User: A glutamate sits on a helix of my target, beside strands rich in small and hydrophobic residues. The protein is a STAS/SEC14 domain-containing protein from Sphingomonadaceae, possibly just one domain of it, and my binder is a nanobody.

Target: MQTASVHTSPDPSALSSRGVLTIAVDRVQNLIKVVGRGFWSVEHVAAHIREFEAVLIEARRSGQPSRTLVDLRDAPVQAPEVAGMLHTAMCRMYRPPERAAIIVASSLVKMQMKRGFNPATHGVFTSETAAELWLNAYHRAC

Starting nanobody: QVQLQESGGGLVQPGGSLRLSCAASGTTFIFILRGWYRQAPGKERELVASISAAGSTNYAESVEGRFTISRDNVKNTLYLQMNSLKPEDTAMYYCRDYFTESWGQGTQVTVSS

Predicted structure:
Amino acid sequence: MQTASVHTSPDPSALSSRGVLTIAVDRVQNLIKVVGRGFWSVEHVAAHIREFEAVLIEARRSGQPSRTLVDLRDAPVQAPEVAGMLHTAMCRMYRPPERAAIIVASSLVKMQMKRGFNPATHGVFTSETAAELWLNAYHRAC
Amino acid sequence: QVQLQESGGGLVQPGGSLRLSCAASGTTFIFILRGWYRQAPGKERELVASISAAGSTNYAESVEGRFTISRDNVKNTLYLQMNSLKPEDTAMYYCRDYFTESWGQGTQVTVSS
């Protein structure tokens, strides 16, 4: 049954109830920044992973190890399937000496998340400053 | 501080074309410009077109097939090619910085016979 509606399709309000995962790139610093907020569906996360992988591949063409800052301070705990998808993708995509720093809101989430990552490529922090320092500690290769 | 500058609006006859531009300055980040929105008088602001960092596009049903969103990462500029313009497309058009969630000042498009 189709009901004629006076209301416009509220695309912005429908999208505003969805979680946020967005990617930006600083080409000068070869830094990828991700901001996540709210809750994400499986479909949203799958699309984000494809988008992120394309960005990472392009960043690698600079010849410098890519670095990623992931800000999840406004993202609540996700459904286990969603969290598992993100964890598997993060572990699959990165190679040393590439680094990703993940910023979370609480020490509990930090401790839980750290168990699932290789510390050579992934760090988990509650402070943006600490995350940035860890990402930048790589400046003396020789 | 990111600054967004829309341009390319104007008065055009039905069936005409315009190309909008949105330039971002004050930042070294790219992919921050991802969407065009519009707001007609007395109506809510609505998404017109979006483009992801990987280049995937999405369009409002009312403009699909007539409008094309694109991006130039070297110039940090987002474009909206608007073809086959209709009086219903009359609105203030805005770009949005998806990273900081900032808005531009807008550019007026008026389609009138």

How should I read the comparisons?

Reply: Every structure and outcome here is computed, not measured in an assay. Each design is compared with the reference, the best so far. Edits are always in the nanobody, numbered sequentially rather than by an antibody scheme. The starting reference has no reliably predicted position on the target.

User: Phe29 and Ile30, in CDR1, therefore have no known partners. Could F29S/I30P weaken the interaction?

Reply: Yes, it likely does. Serine removes a hydrophobic ring and proline a backbone hydrogen-bond donor, but the complex stays too uncertain to blame either.

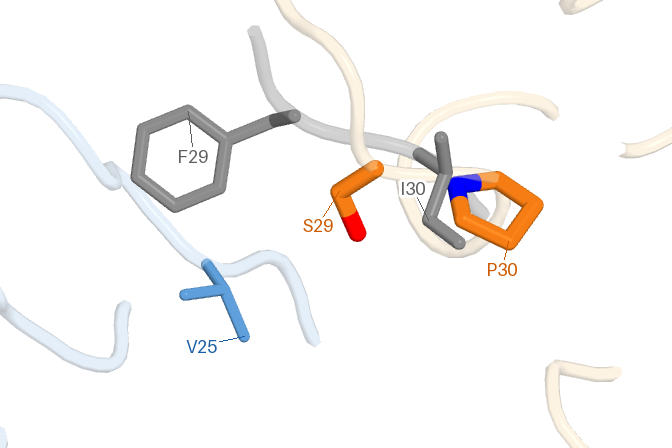
F29S/I30P near Val25, with the old binder laid onto the new pose; old side chains are gray, new ones orange and target residues blue. Throughout, dashed lines are the polar contacts of just the one model drawn; the text counts only contacts that most of the models share.

User: Determine whether binding rises after A53F/A54G in CDR2 together with F99L in CDR3. None of the three has established contacts.

Reply: No, it is predicted to fall. The design adds one ring, removes another and may loosen CDR2, yet no dependable interface emerges to separate those effects.

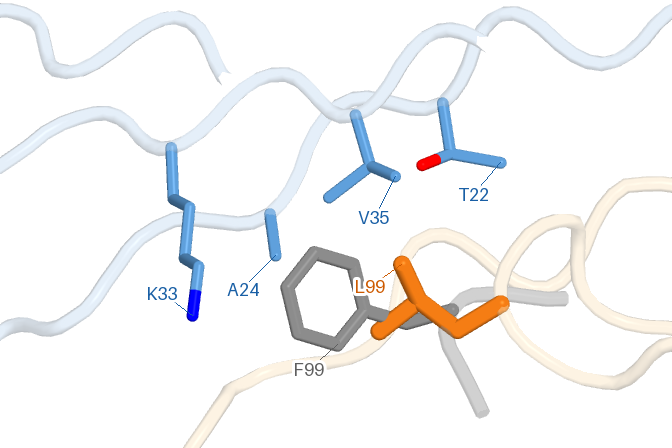
F99L with target residues Thr22, Ala24, Lys33 and Val35.

User: Does F31R, at another unplaced CDR1 residue, leave binding intact?

Reply: No, the prediction is that it impairs binding. Arginine is costly to bury where a phenylalanine might fit, though without a settled pose that is conjecture.

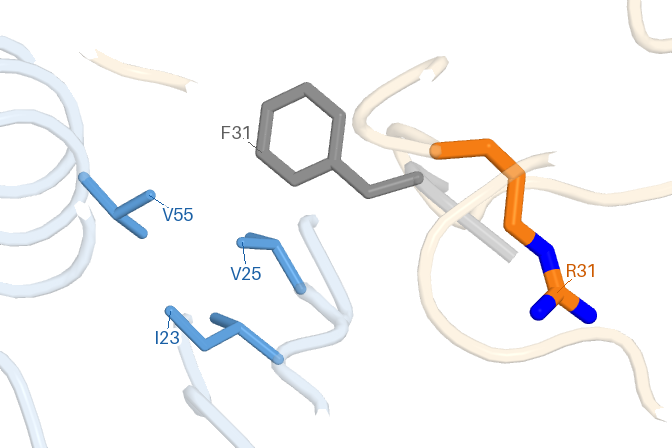
F31R with target residues Ile23, Val25 and Val55.

User: Ile30 still has no defined neighbors on the target. Could I30N weaken the interaction?

Reply: Yes, weaker binding is expected. A polar amide replaces a branched hydrocarbon, and the nanobody's placement remains doubtful, so no particular contact explains it.

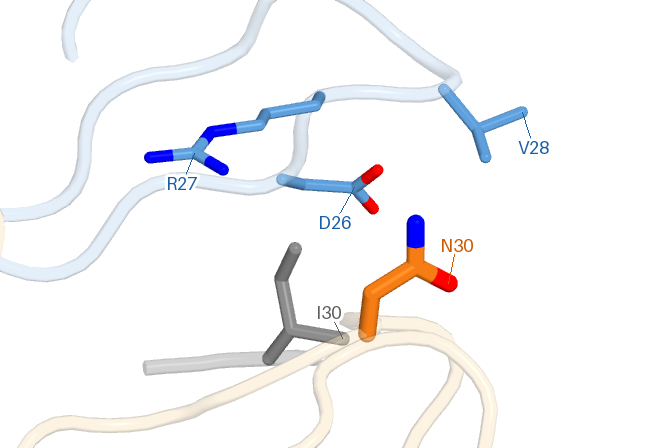
I30N near target Asp26, Arg27 and Val28, with the old binder laid onto the new pose.

User: Determine whether binding rises after I30V/Y98K. Tyr98, in CDR3, is as unplaced as Ile30.

Reply: No, computed binding falls. Valine trims one carbon, while lysine trades a ring for a charge. Either could matter, and the pose is still unresolved.

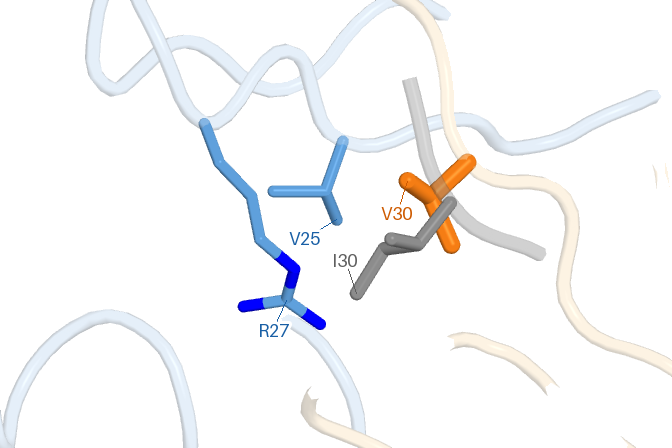
I30V with target residues Val25 and Arg27.

User: Does T28F/F29R leave binding intact? Neither CDR1 residue has an assignable partner.

Reply: No, it is modelled as impairing binding. The edits in effect move a ring one position earlier and add a positive charge, without producing a trustworthy complex.

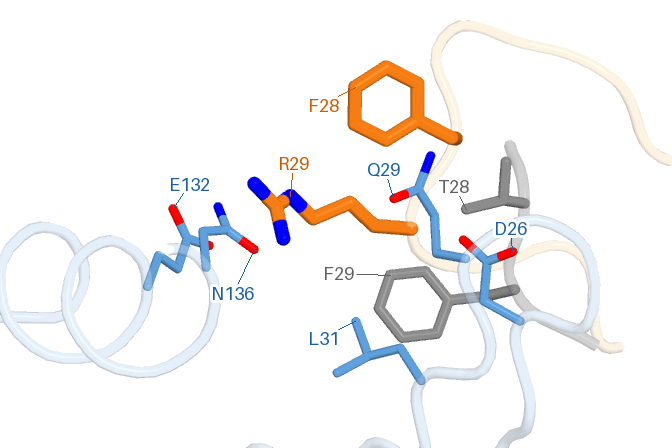
T28F/F29R near target Asp26, Gln29, Leu31, Glu132 and Asn136, with the old binder laid onto the new pose.

User: With the contacts of Thr28 and Tyr98 unknown, could T28Y/Y98F weaken the interaction?

Reply: Yes, that is the predicted result. CDR1 gains bulk and CDR3 loses a hydroxyl, but there is no firm interface from which to read a cause.

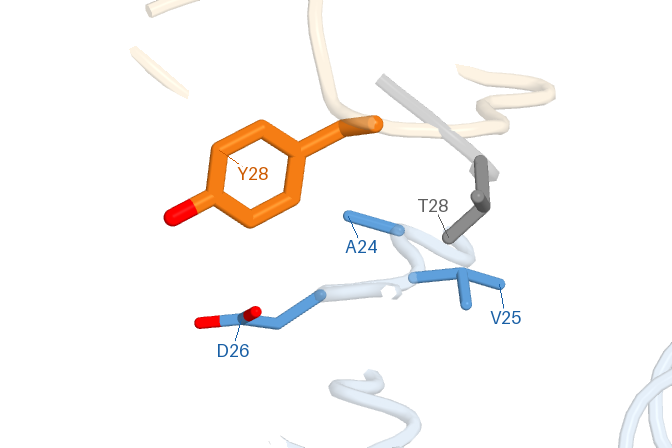
T28Y near target Ala24, Val25 and Asp26, with the old binder laid onto the new pose.

User: Arg34, at the end of CDR1, also lacks known contacts. Determine whether binding rises after R34Y/Y98L.

Reply: No, it falls in the prediction. Removing the arginine's charge in this combination does not settle the nanobody onto a site.

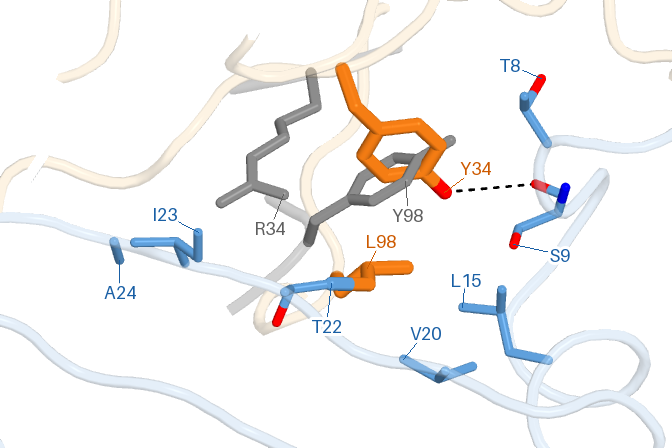
R34Y/Y98L with target residues including Leu15, Val20, Thr22, Ile23 and Ala24.

User: Does T28I/R34L/F99L, covering three residues without established partners, leave binding intact?

Reply: No, binding is expected to suffer. All three become aliphatic and the pose stays uncertain, so the loss has no clear structural explanation. The starting nanobody remains the reference.

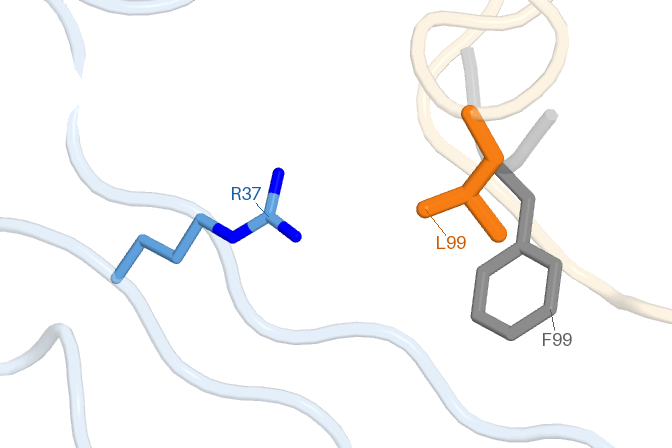
F99L near target Arg37, with the old binder laid onto the new pose.

User: Ser52, in CDR2, has no defined contacts either. Could S52G weaken the interaction?

Reply: Unlikely; it is predicted to strengthen it, and S52G becomes the reference. The nanobody now has a credible pose, with Gly52 grazing the target's Ser9 and Glu51. Such faint contacts hardly explain the gain. More plausibly, losing the side chain makes room or lets CDR2 bend to fit against the helix.

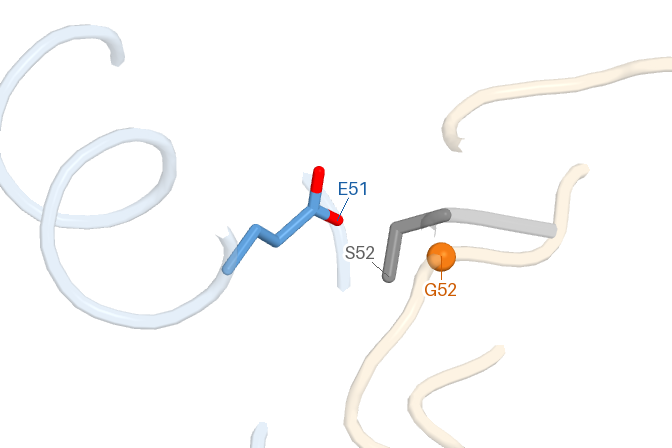
S52G with target residue Glu51.

User: In this pose, nanobody Leu33 brushes target Pro10, Leu15 and Glu51, while nanobody Ala53 rests against Glu51. Determine whether binding rises after L33N/A53L.

Reply: No, predicted binding falls, and the reference stays. Asn33 lies against target Thr22 and hydrogen-bonds to the backbone of Ile23, while Leu53's backbone hydrogen-bonds to Glu51. These look useful, so the contacts do not account for the drop. New hydrogen bonds alone are no guarantee of a better design.

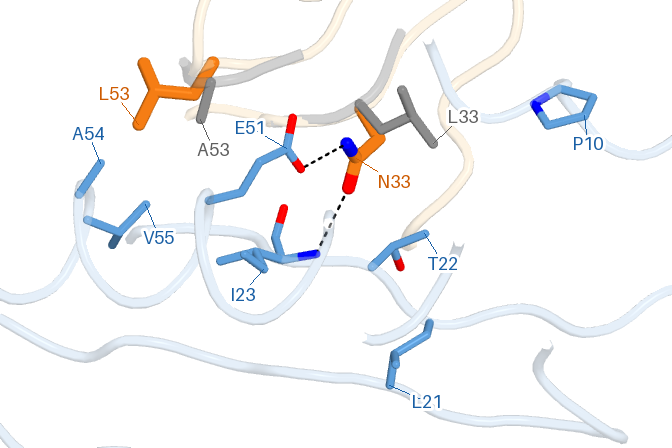
L33N/A53L with target residues including Thr22, Ile23, Glu51 and Val55.

User: Does L33N/R34M/A53L leave binding intact? Leu33 and Ala53 start with those same contacts, and Arg34 makes no consistent contact with the target.

Reply: Yes, and it improves predicted binding, so all three edits carry forward. The pose shifts. Asn33 lies against target Thr22 and hydrogen-bonds to both Thr22 and Glu51, Leu53 meets Val55, and the backbone of nanobody Phe99 gains a hydrogen bond to target Arg37. Nanobody Leu47 and Ser50 leave target Pro12, and Ser56 leaves Ser9.

Only R34M separates this from the previous design, so it makes the difference in this background, although Met34 has no lasting target contact. Its effect is probably indirect, perhaps on how the loops sit. The earlier designs with tyrosine or leucine there suggest that removing the charge is not enough in every setting.

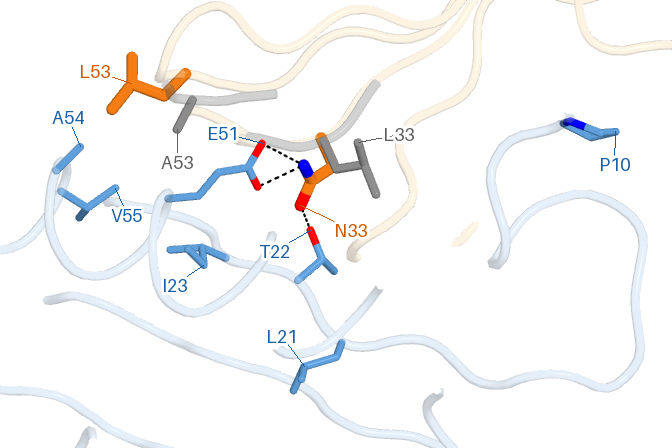
L33N/A53L with target residues including Thr22, Ile23, Glu51 and Val55.

User: Nanobody Thr57, in CDR2, makes no regular target contact, and Tyr98 lightly touches target Val20, Thr22 and Arg37. Could T57I/Y98F weaken the interaction?

Reply: Yes, it likely weakens it. The pose moves, Ile57 finds no steady partner, and Phe98 still skims Val20 and Thr22 but no longer Arg37. The missing hydroxyl may matter, though this pair cannot establish that.

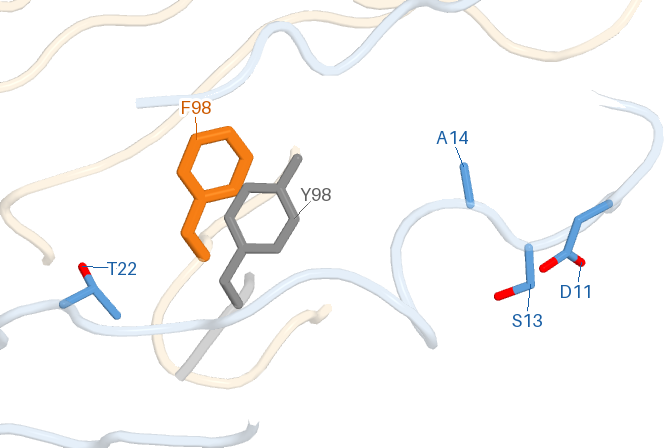
Y98F with target residues Asp11, Ser13, Ala14 and Thr22.

User: Determine whether binding rises after Y98F alone, starting from the same light contacts.

Reply: No, it falls in the model, so Tyr98 stays. The touch on target Arg37 disappears again, and a new hydrogen bond from nanobody Asn33 to the target's Ile23 backbone does not compensate. This isolates the hydroxyl, which may suit a partly exposed, polar edge of the interface better than a bare ring does.

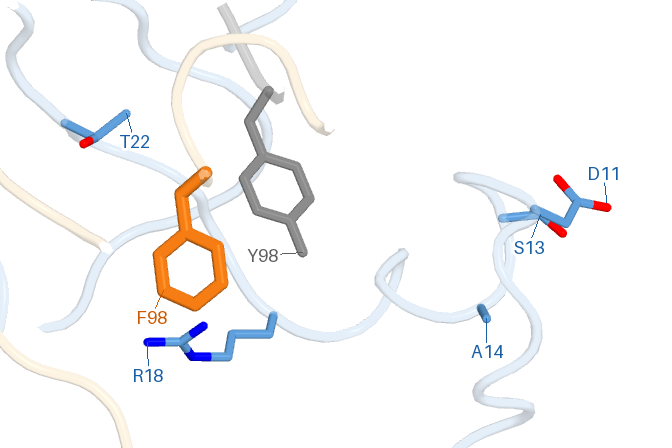
Y98F with target residues Asp11, Ser13, Ala14, Arg18 and Thr22.

User: Nanobody Phe29 lies across target Ala24, Val25, Asp26 and Lys33, while Tyr59 in CDR2 has no persistent target contact. Does F29L/Y59Q leave binding intact?

Reply: Yes, and binding is predicted to improve, making this the reference. Leu29 keeps Ala24, Asp26 and Lys33 but lets go of Val25, and Gln59 has no steady partner either. A smaller hydrophobic side chain may sit more comfortably on these strands, but the edits come together, so neither can take the credit.

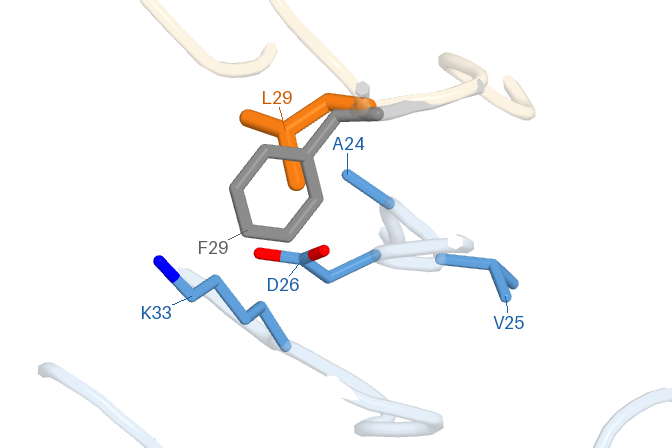
F29L with target residues Ala24, Val25, Asp26 and Lys33.

User: Nanobody Thr28 hydrogen-bonds to target Asp26 and rests on Val28. Arg96, in CDR3, has no stable target contact. Could T28D/R96F weaken the interaction?

Reply: Yes, it is expected to, and the reference stands. Asp28 keeps Val28 but loses the bond to Asp26. Its backbone bonds to that of target Arg27, nanobody Asn73 also gains a backbone hydrogen bond involving Arg27, and Phe96 reaches target Leu15. Meanwhile Leu29 loses target Lys33, and Leu53 loses the backbone hydrogen bond it makes to Glu51 in the reference. Placing one carboxylate near another is a plausible cost, although R96F may contribute.

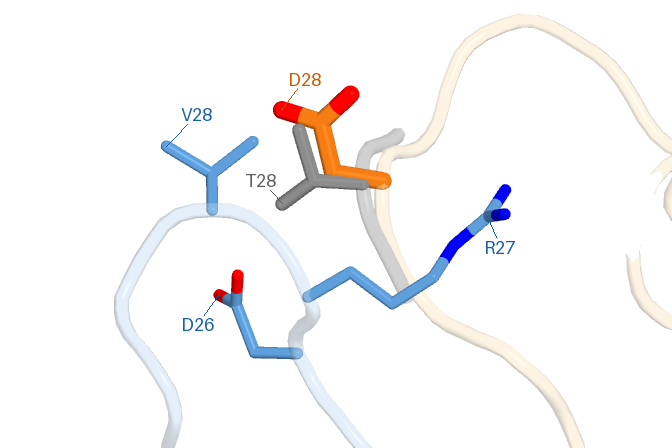
T28D with target residues Asp26, Arg27 and Val28.

User: Determine whether binding rises after T28W/L53Y/F99H. Thr28 has the contacts just described, and Leu53 leans on target Glu51 as well as bonding to it. Phe99 covers target Thr22, Ile23, Ala24, Lys33, Val34 and Val35, with its backbone bonded to Arg37.

Reply: No, predicted binding falls sharply, and the pose shifts. Trp28 keeps Val28 but loses the Asp26 bond. Tyr53 holds on to Glu51 and adds target Ala54 and Val55. His99 keeps most of the old contacts and hydrogen-bonds to Thr22, but loses Ile23. Elsewhere, nanobody Ile32 leaves Val55, and Asn33 trades its Thr22 bond for one to the Ile23 backbone.

Histidine may be too polar for this largely hydrophobic patch, and the two larger rings may displace CDR1. The loss cannot be assigned to one edit.

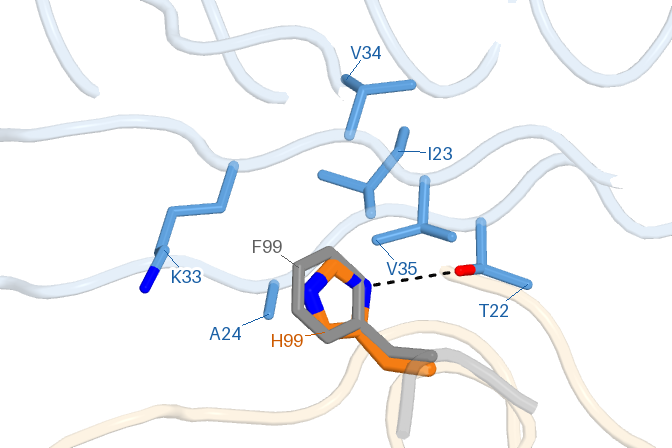
F99H with target residues Thr22, Ile23, Ala24, Lys33, Val34 and Val35.

User: Which design is best overall?

Reply: The one carrying F29L/L33N/R34M/S52G/A53L/Y59Q. Its predicted binding is far better than the start's, and its modelled interface is confident.

Final nanobody: QVQLQESGGGLVQPGGSLRLSCAASGTTLIFINMGWYRQAPGKERELVASIGLAGSTNQAESVEGRFTISRDNVKNTLYLQMNSLKPEDTAMYYCRDYFTESWGQGTQVTVSS

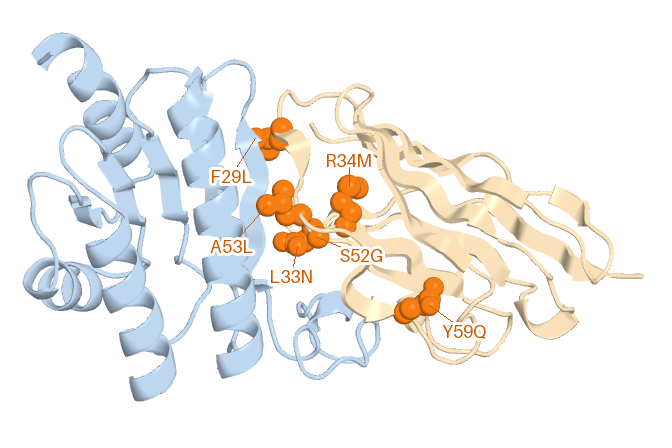
The final complex, with the target pale blue, the binder pale orange and side chains that differ from the start as orange spheres.

User: So what does this target want from a binder?

Reply: The predictions favor a CDR1 that runs along the target's strand, with the backbones of Ile30 and Ile32 hydrogen-bonded to those of target Val25 and Ile23. Hydrophobic side chains line this stretch: Leu29 and Phe31 on target Ala24, and Ile32 on Ile23 and Val55. Small polar residues flank it, with Thr28 bonding to target Asp26 and Asn33 bridging target Thr22 and Glu51.

Near the helix, they favor glycine at nanobody position 52 and Leu53 against Glu51, supported by methionine at 34 away from the interface. In CDR3, they favor the broad nonpolar ring of Phe99 across the strands, the hydroxyl of Tyr98, and Glu101 forming a salt bridge with target Arg37, though no edit tests that bridge.

They disfavor removing the Tyr98 hydroxyl and, from the uncertain early poses, asparagine at 30 or arginine at 31. Bulky or acidic residues at 28 and replacements for Phe99 also look best avoided, with the caution that these appear only alongside other edits.